The target is the lasso peptide biosynthesis B2 protein from Brevundimonas sp.

Target sequence: MSATPTVPPIPPPALPTRTIIHEPLRGPLWSDAASALAALWHIHSARRGHGLRPYLDLPSPTAVQADVSRTIVAGGRFWSLLPYLPVEGECLVRSALLMRFLHGLGLKADWVFGVRLNPFTAHCWVQVDGVCLNDDVERLVAYTPIMVR

Starting nanobody, numbered sequentially along its chain: QVQLQESGGGLVQPGGSLRLSCAASGFTVSNSIVGWFRQAPGKEREFVAASLVITGSTNYADSVKGRFTISTDNAKNTVYLQMNSLNSGDTAVYYCAAHHLIPTRGGSMDGDTYWGQGTQVTVSS

Predicted structure:
Amino acid sequence: MSATPTVPPIPPPALPTRTIIHEPLRGPLWSDAASALAALWHIHSARRGHGLRPYLDLPSPTAVQADVSRTIVAGGRFWSLLPYLPVEGECLVRSALLMRFLHGLGLKADWVFGVRLNPFTAHCWVQVDGVCLNDDVERLVAYTPIMVR
Amino acid sequence: QVQLQESGGGLVQPGGSLRLSCAASGFTVSNSIVGWFRQAPGKEREFVAASLVITGSTNYADSVKGRFTISTDNAKNTVYLQMNSLNSGDTAVYYCAAHHLIPTRGGSMDGDTYWGQGTQVTVSS
Repeated sequence: MSATPTVPPIPPPALPTRTIIHEPLRGPLWSDAASALAALWHIHSARRGHGLRPYLDLPSPTAVQADVSRTIVAGGRFWSLLPYLPVEGECLVRSALLMRFLHGLGLKADWVFGVRLNPFTAHCWVQVDGVCLNDDVERLVAYTPIMVR
Repeated sequence: QVQLQESGGGLVQPGGSLRLSCAASGFTVSNSIVGWFRQAPGKEREFVAASLVITGSTNYADSVKGRFTISTDNAKNTVYLQMNSLNSGDTAVYYCAAHHLIPTRGGSMDGDTYWGQGTQVTVSS
């Protein structure tokens, strides 16, 4: 009998109530460039892999510390880098890139997957402590979170 | 060509069980979120259950929690809905839908949702 992988231990979080995407851009730090390049390399490697799993694989969550303030600021710096990155933007790839960027800085955030029921569609985004880092919260109100990574 | 084919519907007595199948072709279910919906006569389509297939994460409507279970056979590229303890309120046409998650040229998560044709489930005493 072939069974699907186990369900994650944590329930999905509530929808975020704030977003950073409307805030003024912050200039990147030099260390951001290194993390962005490493993240791009991992995404390139994921494209060479099979299916969805390579995009979802990240280091163990227990290997990074939550620091909400630092993570929000790093998310803002990521936005200043994004126009210079060679990435075609679907929510999956952009979220994966942001997650790997944050992990390269030693920062933790929630990668949330949700479904919208009418019409049925899926979407994903990155948030920390109720703050969305890469989407407009008004868009997200139609979605029900079903998974967090 | 992308296609979803439901099967397994039928007539069942209250308290009975059915297992619905949603067989996919043209894409891989493990790269999708798959949902089950139902529509009773004269009512709007309602959500039943969904799964992010690759992780097995699931979400169920309150009306079916504890009675219905999604499972997947990746080798057969098929998602199942096991329906137990059926009652007359479960009578409906059941549809599967899939939203493709893998980045494709010109595609997006928001634009690529596929629906099956539906299978009738009738619960009658």

All structures and binding outcomes here are computed predictions, and none has been checked by experiment.

## Replacements across the three loops

What happens when the nanobody takes Asn31Lys, Ile54Leu, Pro103Arg and Gly107Lys? The set is predicted to diminish binding greatly. In the starting binder, Asn31 hydrogen-bonds to the backbone of target Leu52, Ile54 rests on target Leu52 and Arg53, Pro103 meets target Tyr55, and Gly107 grazes target Glu90. The candidate cannot be placed reliably on the target, so no single replacement can be blamed. The starting design remains the incumbent.

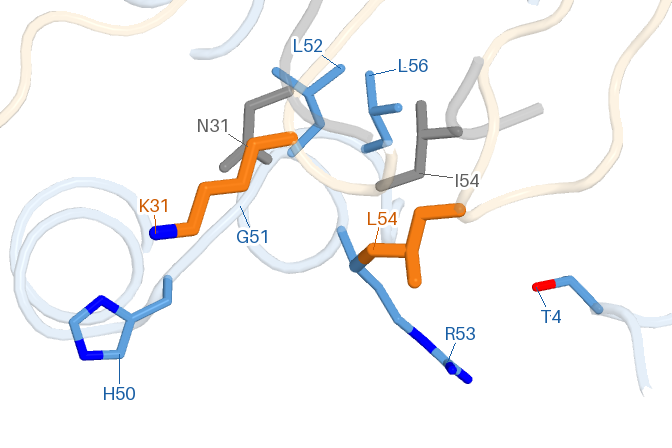
Ile54Leu and Asn31Lys near target Gly51, Leu52 and Arg53, with old side chains gray, new ones orange and target residues blue. Only one of the repeated predictions is pictured each time, with dashes for its possible hydrogen bonds; a bond that most other predictions lack is treated as absent in the text.

## Large side chains in CDR3

How do Thr104Arg, Met109Trp and Asp110Phe fare in CDR3, the third binding loop? They are predicted to leave binding about the same. Binder Phe110 gives up the aspartate's salt bridge to target Arg139 and covers target Cys91, Ala122 and His123, where binder Met109 lay. The tryptophan settles on target Glu90, Cys91 and Leu92, while the new arginine finds no lasting partner. Added packing may simply offset the lost charge pair, and the incumbent stays.

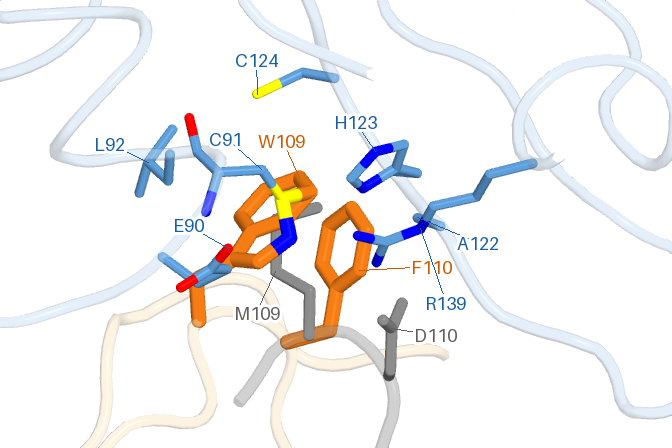
Met109Trp and Asp110Phe with target Glu90, Cys91, Leu92, Ala122, His123 and Arg139.

## Modest changes in CDR2 and CDR3

What about Ile54Val, Ser57Asn and Asp110Glu? This candidate is predicted to boost binding and becomes the incumbent. In the binder's CDR2, Val54 keeps the isoleucine's contacts, including a backbone hydrogen bond to target Arg53, and adds target Leu56. Binder Asn57 still lies against target Met147 and now hydrogen-bonds to the backbone of target Ile146, plausibly because its amide reaches farther than a serine hydroxyl. Binder Glu110 loses the salt bridge to target Arg139. The CDR2 gains may outweigh that loss, though their separate effects are unknown.

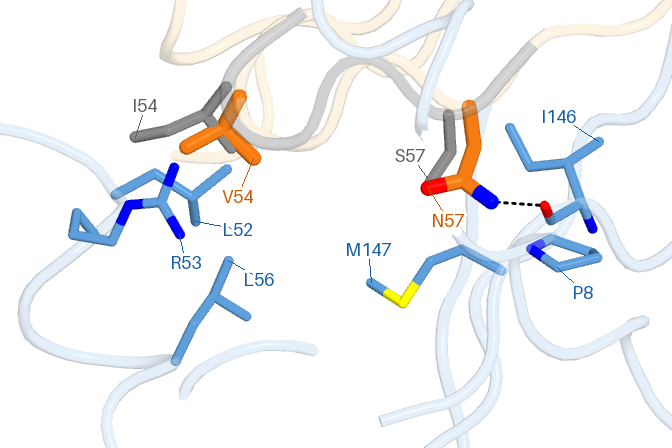
Ile54Val and Ser57Asn with target Leu52, Arg53, Leu56, Ile146 and Met147.

## CDR1 together with position 99

Where do Asn31Leu, Ile33Met and His99Gln lead? They are predicted to be very harmful and are dropped. The incumbent's Ile33 sits on a nonpolar patch of target Val115, Phe120 and Ala122, while its Asn31 and His99 hydrogen-bond to the target backbone at Leu52 and Ala122, respectively. Disturbing all three may be too much, but the candidate has no dependable bound structure to confirm this.

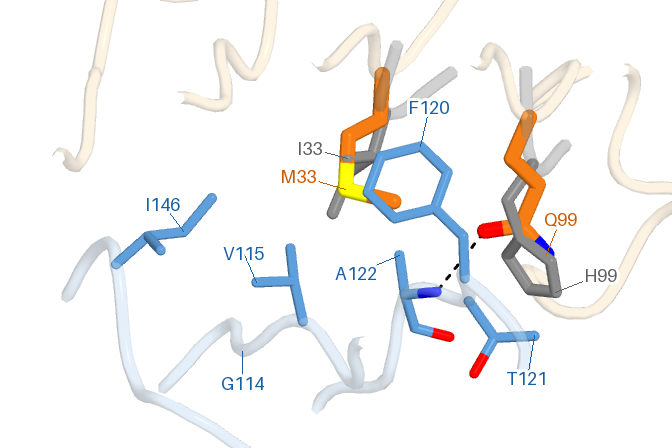
Ile33Met and His99Gln with target Val115, Phe120, Thr121 and Ala122.

## A different ring at position 99

What does His99Phe do alone? It is predicted to diminish binding, so the histidine stays. Both rings lie against target Phe120, Thr121 and Ala122, but phenylalanine has no ring nitrogen, and the hydrogen bond to the backbone of target Ala122 disappears. This suggests that the site rewards a polar group as well as a flat shape.

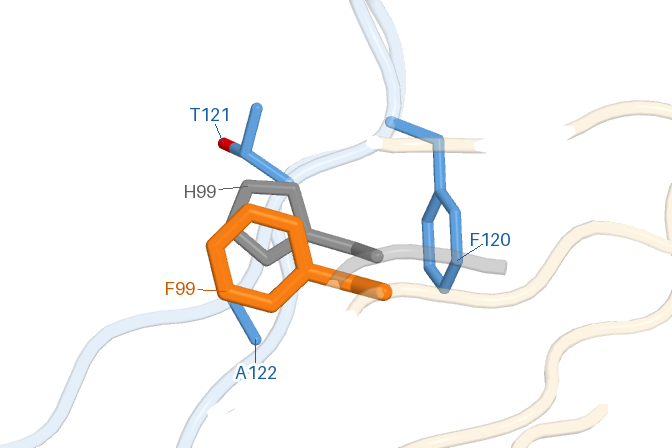
His99Phe beside target Phe120, Thr121 and Ala122.

## Small polar side chains

How does the binder respond to Val54Asn, Glu110Thr and Thr113Ser? Predicted binding is sharply diminished, and the incumbent stands. Its Val54 touches target Leu52, Arg53 and Leu56, its Thr113 both contacts target Phe120 and bonds to that residue's backbone, and its Glu110 only skims the surface. A polar amide may suit the target's leucines poorly, although the candidate's placement is too uncertain to tell.

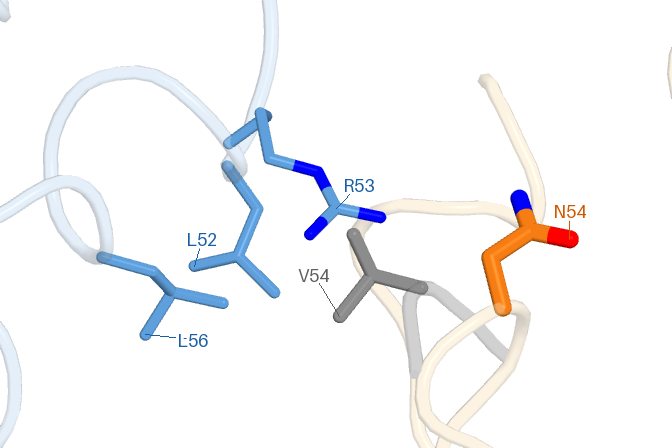
Val54Asn, overlaid on the incumbent's pose, with target Leu52, Arg53 and Leu56.

## A side chain at position 35

What comes of Gly35Ile in CDR1? It is predicted to be harmless but no real help, and is not kept. Isoleucine presses on target Phe120, which glycine hardly reaches, and the binder shifts. It gains contacts with target Pro12, Thr144 and Pro145, but its Ile33 and Phe37 both leave target Phe120. The gains and losses appear to cancel.

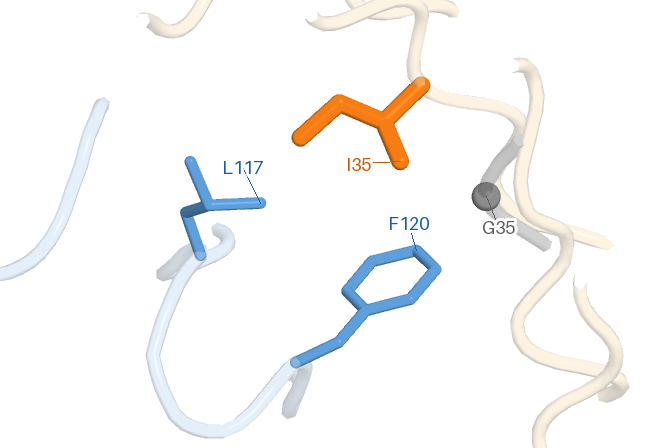
Gly35Ile beside target Leu117 and Phe120.

## Added bulk at three contacts

What if the binder carries Thr55Gln, Ala97Val and Thr113His? The trio is predicted to be severely harmful and is set aside. In the incumbent, Thr55 meets target Met147, while Ala97 and Thr113 both adjoin target Phe120. Larger side chains could crowd that ring, but without a trustworthy model of the complex this remains a guess.

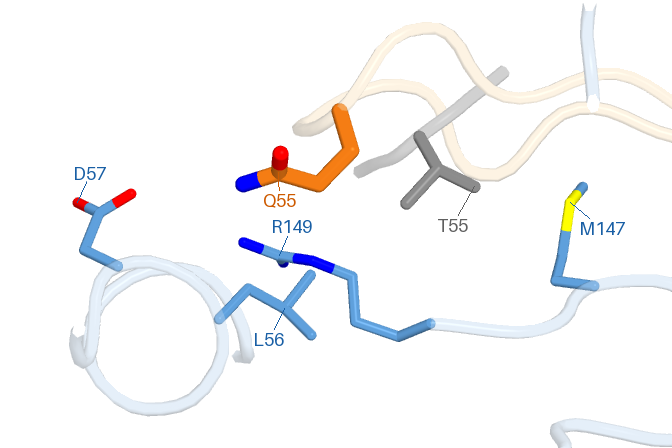
Thr55Gln with target Leu56, Asp57, Met147 and Arg149.

## An arginine and two serines

How do Asn31Ser, Ile33Arg and Asn57Ser play out? They are predicted to diminish binding by a wide margin, leaving the incumbent in place. Both serines lose the asparagines' hydrogen bonds to the target backbone. Binder Arg33 stays on the nonpolar patch and bonds to the backbone of target Arg116 and Thr121, but the binder moves, and its Leu52 parts from target Met147. Burying a charge may cost more than the new bonds repay, though the serines could also be responsible.

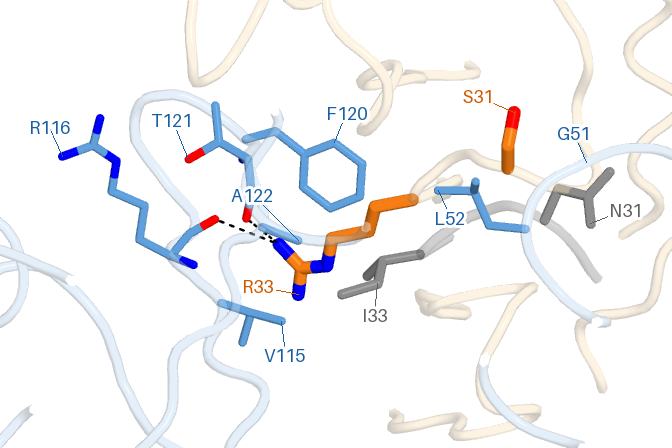
Ile33Arg and Asn31Ser with target Gly51, Leu52, Val115, Arg116, Phe120 and Thr121.

## One carbon fewer at position 33

And Ile33Val by itself? This replacement is predicted to be helpful and is carried forward. Valine touches target Val115, Phe120 and Ala122 just as isoleucine does. Elsewhere, binder Leu101 gains target Ala122, while binder Thr55 loosens from target Met147. The smaller nonpolar side chain may let CDR3 settle closer, though the contacts offer only a partial explanation.

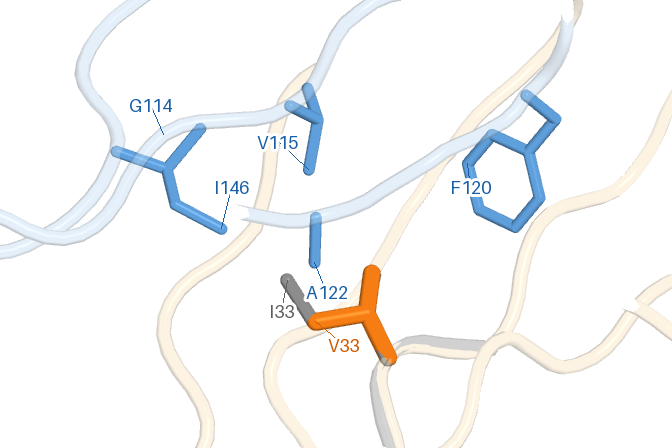
Ile33Val with target Val115, Phe120, Ala122 and Ile146.

## Leucine at position 35

What does Gly35Leu do to the new incumbent? It is predicted to be harmful, so glycine remains. Leucine reaches target Phe120 but displaces the binder, whose Val33 and Phe37 lose that ring and whose Phe47 loses target Leu117. As with isoleucine, bulk here seems to compete with existing contacts, this time without compensation elsewhere.

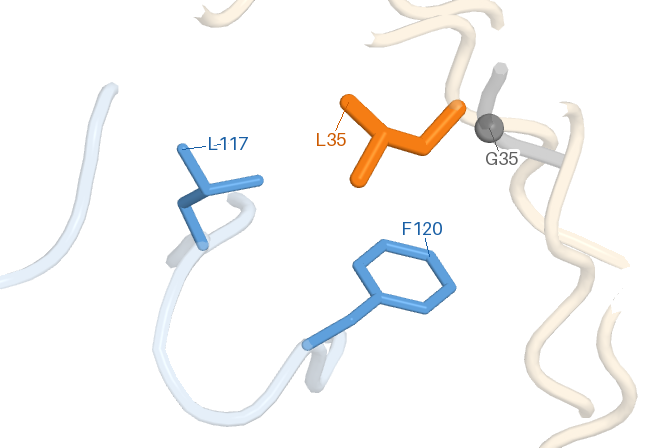
Gly35Leu beside target Leu117 and Phe120.

## Arginines and glycines

What follows from Asn31Arg, Leu52Gly, Ala97Gly and Gly111Arg? Together they are predicted to diminish binding drastically, and none is kept. The glycines remove side chains that the incumbent uses: its Leu52 lies on target Phe113 and Met147, and its Ala97 on target Phe120. Its Gly111 has no consistent partner. Lost nonpolar packing is a plausible cause, as is disruption at binder position 31, but no clear binding arrangement emerges.

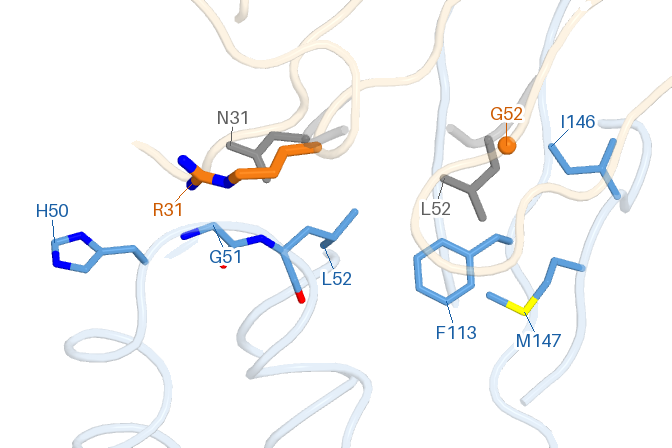
Asn31Arg and Leu52Gly, overlaid on the incumbent's pose, with target Gly51, Leu52, Phe113 and Met147.

## Two lysines and a phenylalanine

How does a candidate with Asn31Lys, Leu52Lys and Leu101Phe compare? The combination is predicted to be highly harmful, and the incumbent holds. Binder Leu52 and Leu101 both touch target Phe113 beforehand, so lysine at 52 would bring charge to a greasy surface. The modeled complex is too uncertain to show the new contacts, and the phenylalanine cannot be judged separately.

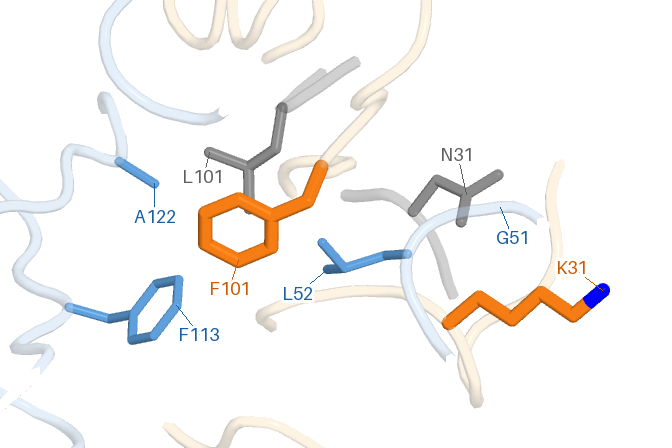
Leu101Phe and Asn31Lys with target Gly51, Leu52, Phe113 and Ala122.

## Aromatic rings at 52 and 101

What is the effect of Asn31Asp, Leu52Phe, Leu101Tyr and Ile102Leu? They are predicted to diminish binding and are not adopted. Binder Phe52 spreads onto target Leu52, Leu56 and Ile146, and binder Tyr101 bonds to the backbone of target His123. The aspartate preserves the asparagine's hydrogen bond, while binder Leu102 trades target Leu92 for target Leu52. However, binder Val54 loses target Leu52, and binder His99 exchanges its bond to target Ala122 for one to Thr121. The larger rings may gain their contacts at their neighbors' expense.

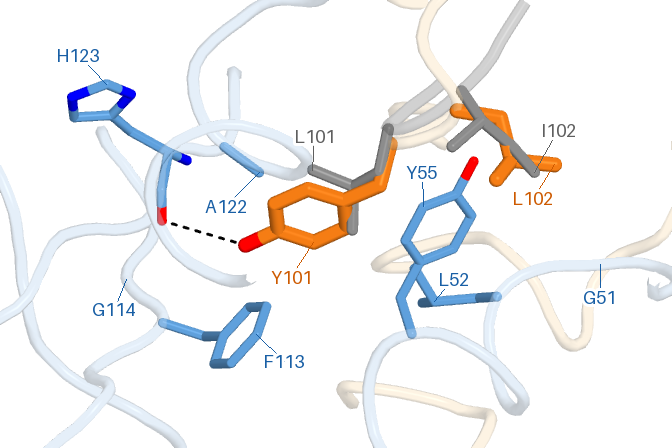
Leu101Tyr and Ile102Leu with target Gly51, Leu52, Phe113, Ala122 and His123.

## Reshaping CDR2

Where do Val54Phe, Thr55Gly, Asn59Leu and Gly111Ser leave the binder? They are predicted to be roughly neutral, so the incumbent continues. Binder Phe54 holds target Leu52 and Leu56 but loses Arg53, and binder position 59 moves from target Ile146 to Thr144. The other two positions make little or no contact either way. The target's leucine pair thus seems to accept nonpolar partners of several sizes.

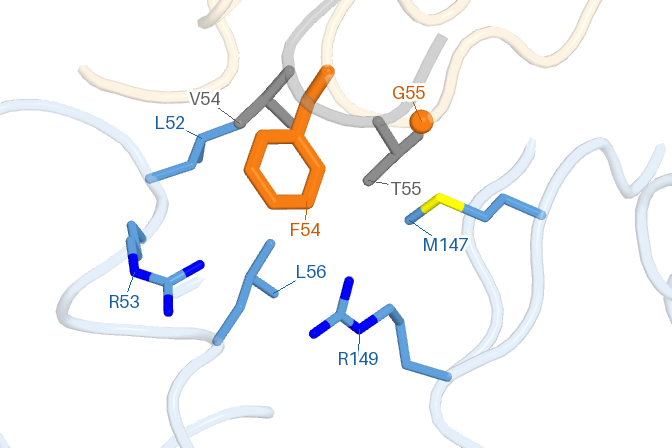
Val54Phe and Thr55Gly with target Leu52, Arg53, Leu56 and Met147.

## Acidic CDR1, altered CDR3

What do Ser30Asp, Asn31Asp, Leu101Phe and Met109Pro bring? They are predicted to boost binding, making this candidate the incumbent. Binder Asp30 forms a salt bridge with target Arg53, where serine only brushed target Leu52. Binder Asp31 keeps the bond to the backbone of target Leu52 and also leans on that residue. Binder Phe101 extends from target Phe113 and Ala122 to His123, while binder Pro109 makes only glancing contact. Charge pairing and broader packing probably contribute, but neither is tested alone.

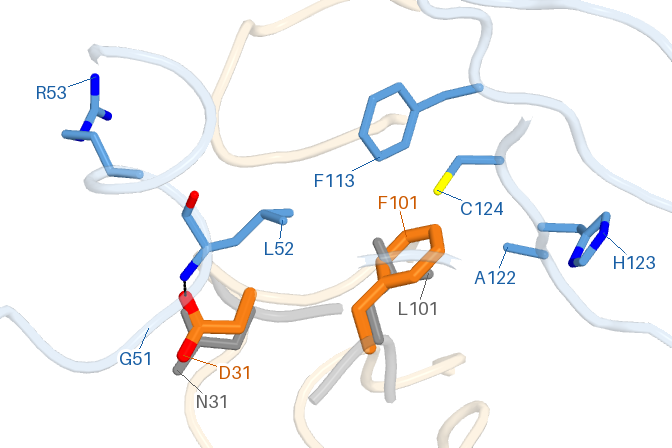
Leu101Phe and Asn31Asp with target Gly51, Leu52, Arg53, Phe113, Ala122 and His123.

## What the predictions favor

The best design overall carries Ser30Asp, Asn31Asp, Ile33Val, Ile54Val, Ser57Asn, Leu101Phe, Met109Pro and Asp110Glu. It is predicted to bind far better than the starting nanobody, and its interface is modeled with confidence.

Final sequence: QVQLQESGGGLVQPGGSLRLSCAASGFTVDDSVVGWFRQAPGKEREFVAASLVVTGNTNYADSVKGRFTISTDNAKNTVYLQMNSLNSGDTAVYYCAAHHFIPTRGGSPEGDTYWGQGTQVTVSS

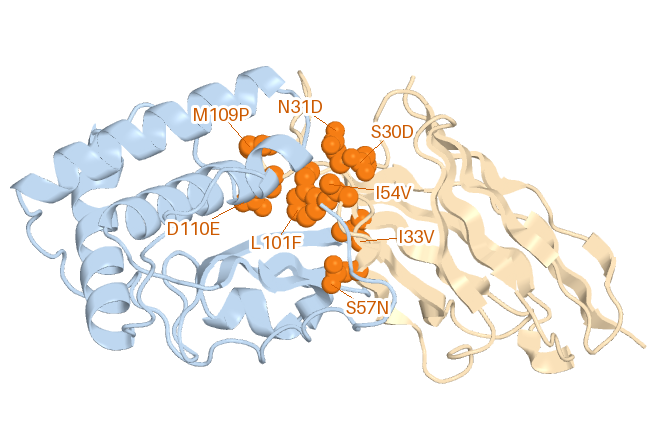
The final complex, with the target pale blue, the binder pale orange and side chains that differ from the start as orange spheres.

The predictions favor a close fit around target Phe120, supplied by binder Val33, Phe37, Ala97, Thr113 and Trp115. Single replacements give the clearest guidance for the binder: a compact valine at 33, a hydrogen-bonding histidine at 99, and no benefit from bulk at 35.

Grouped replacements suggest the rest. On the binder, they favor leucine at 52 and phenylalanine at 101 against target Phe113, a nonpolar side chain at 54 against target Leu52 and Leu56, and aspartate at 30 opposite target Arg53. Binder Asn57 and an asparagine or aspartate at 31 supply hydrogen bonds to the target backbone.

The predictions argue against positive charge at binder positions 31, 33 and 52, and against crowding target Phe120, although much of that evidence comes from combined changes. They give little reason to protect the salt bridge to target Arg139, or to add contacts that displace those already in place.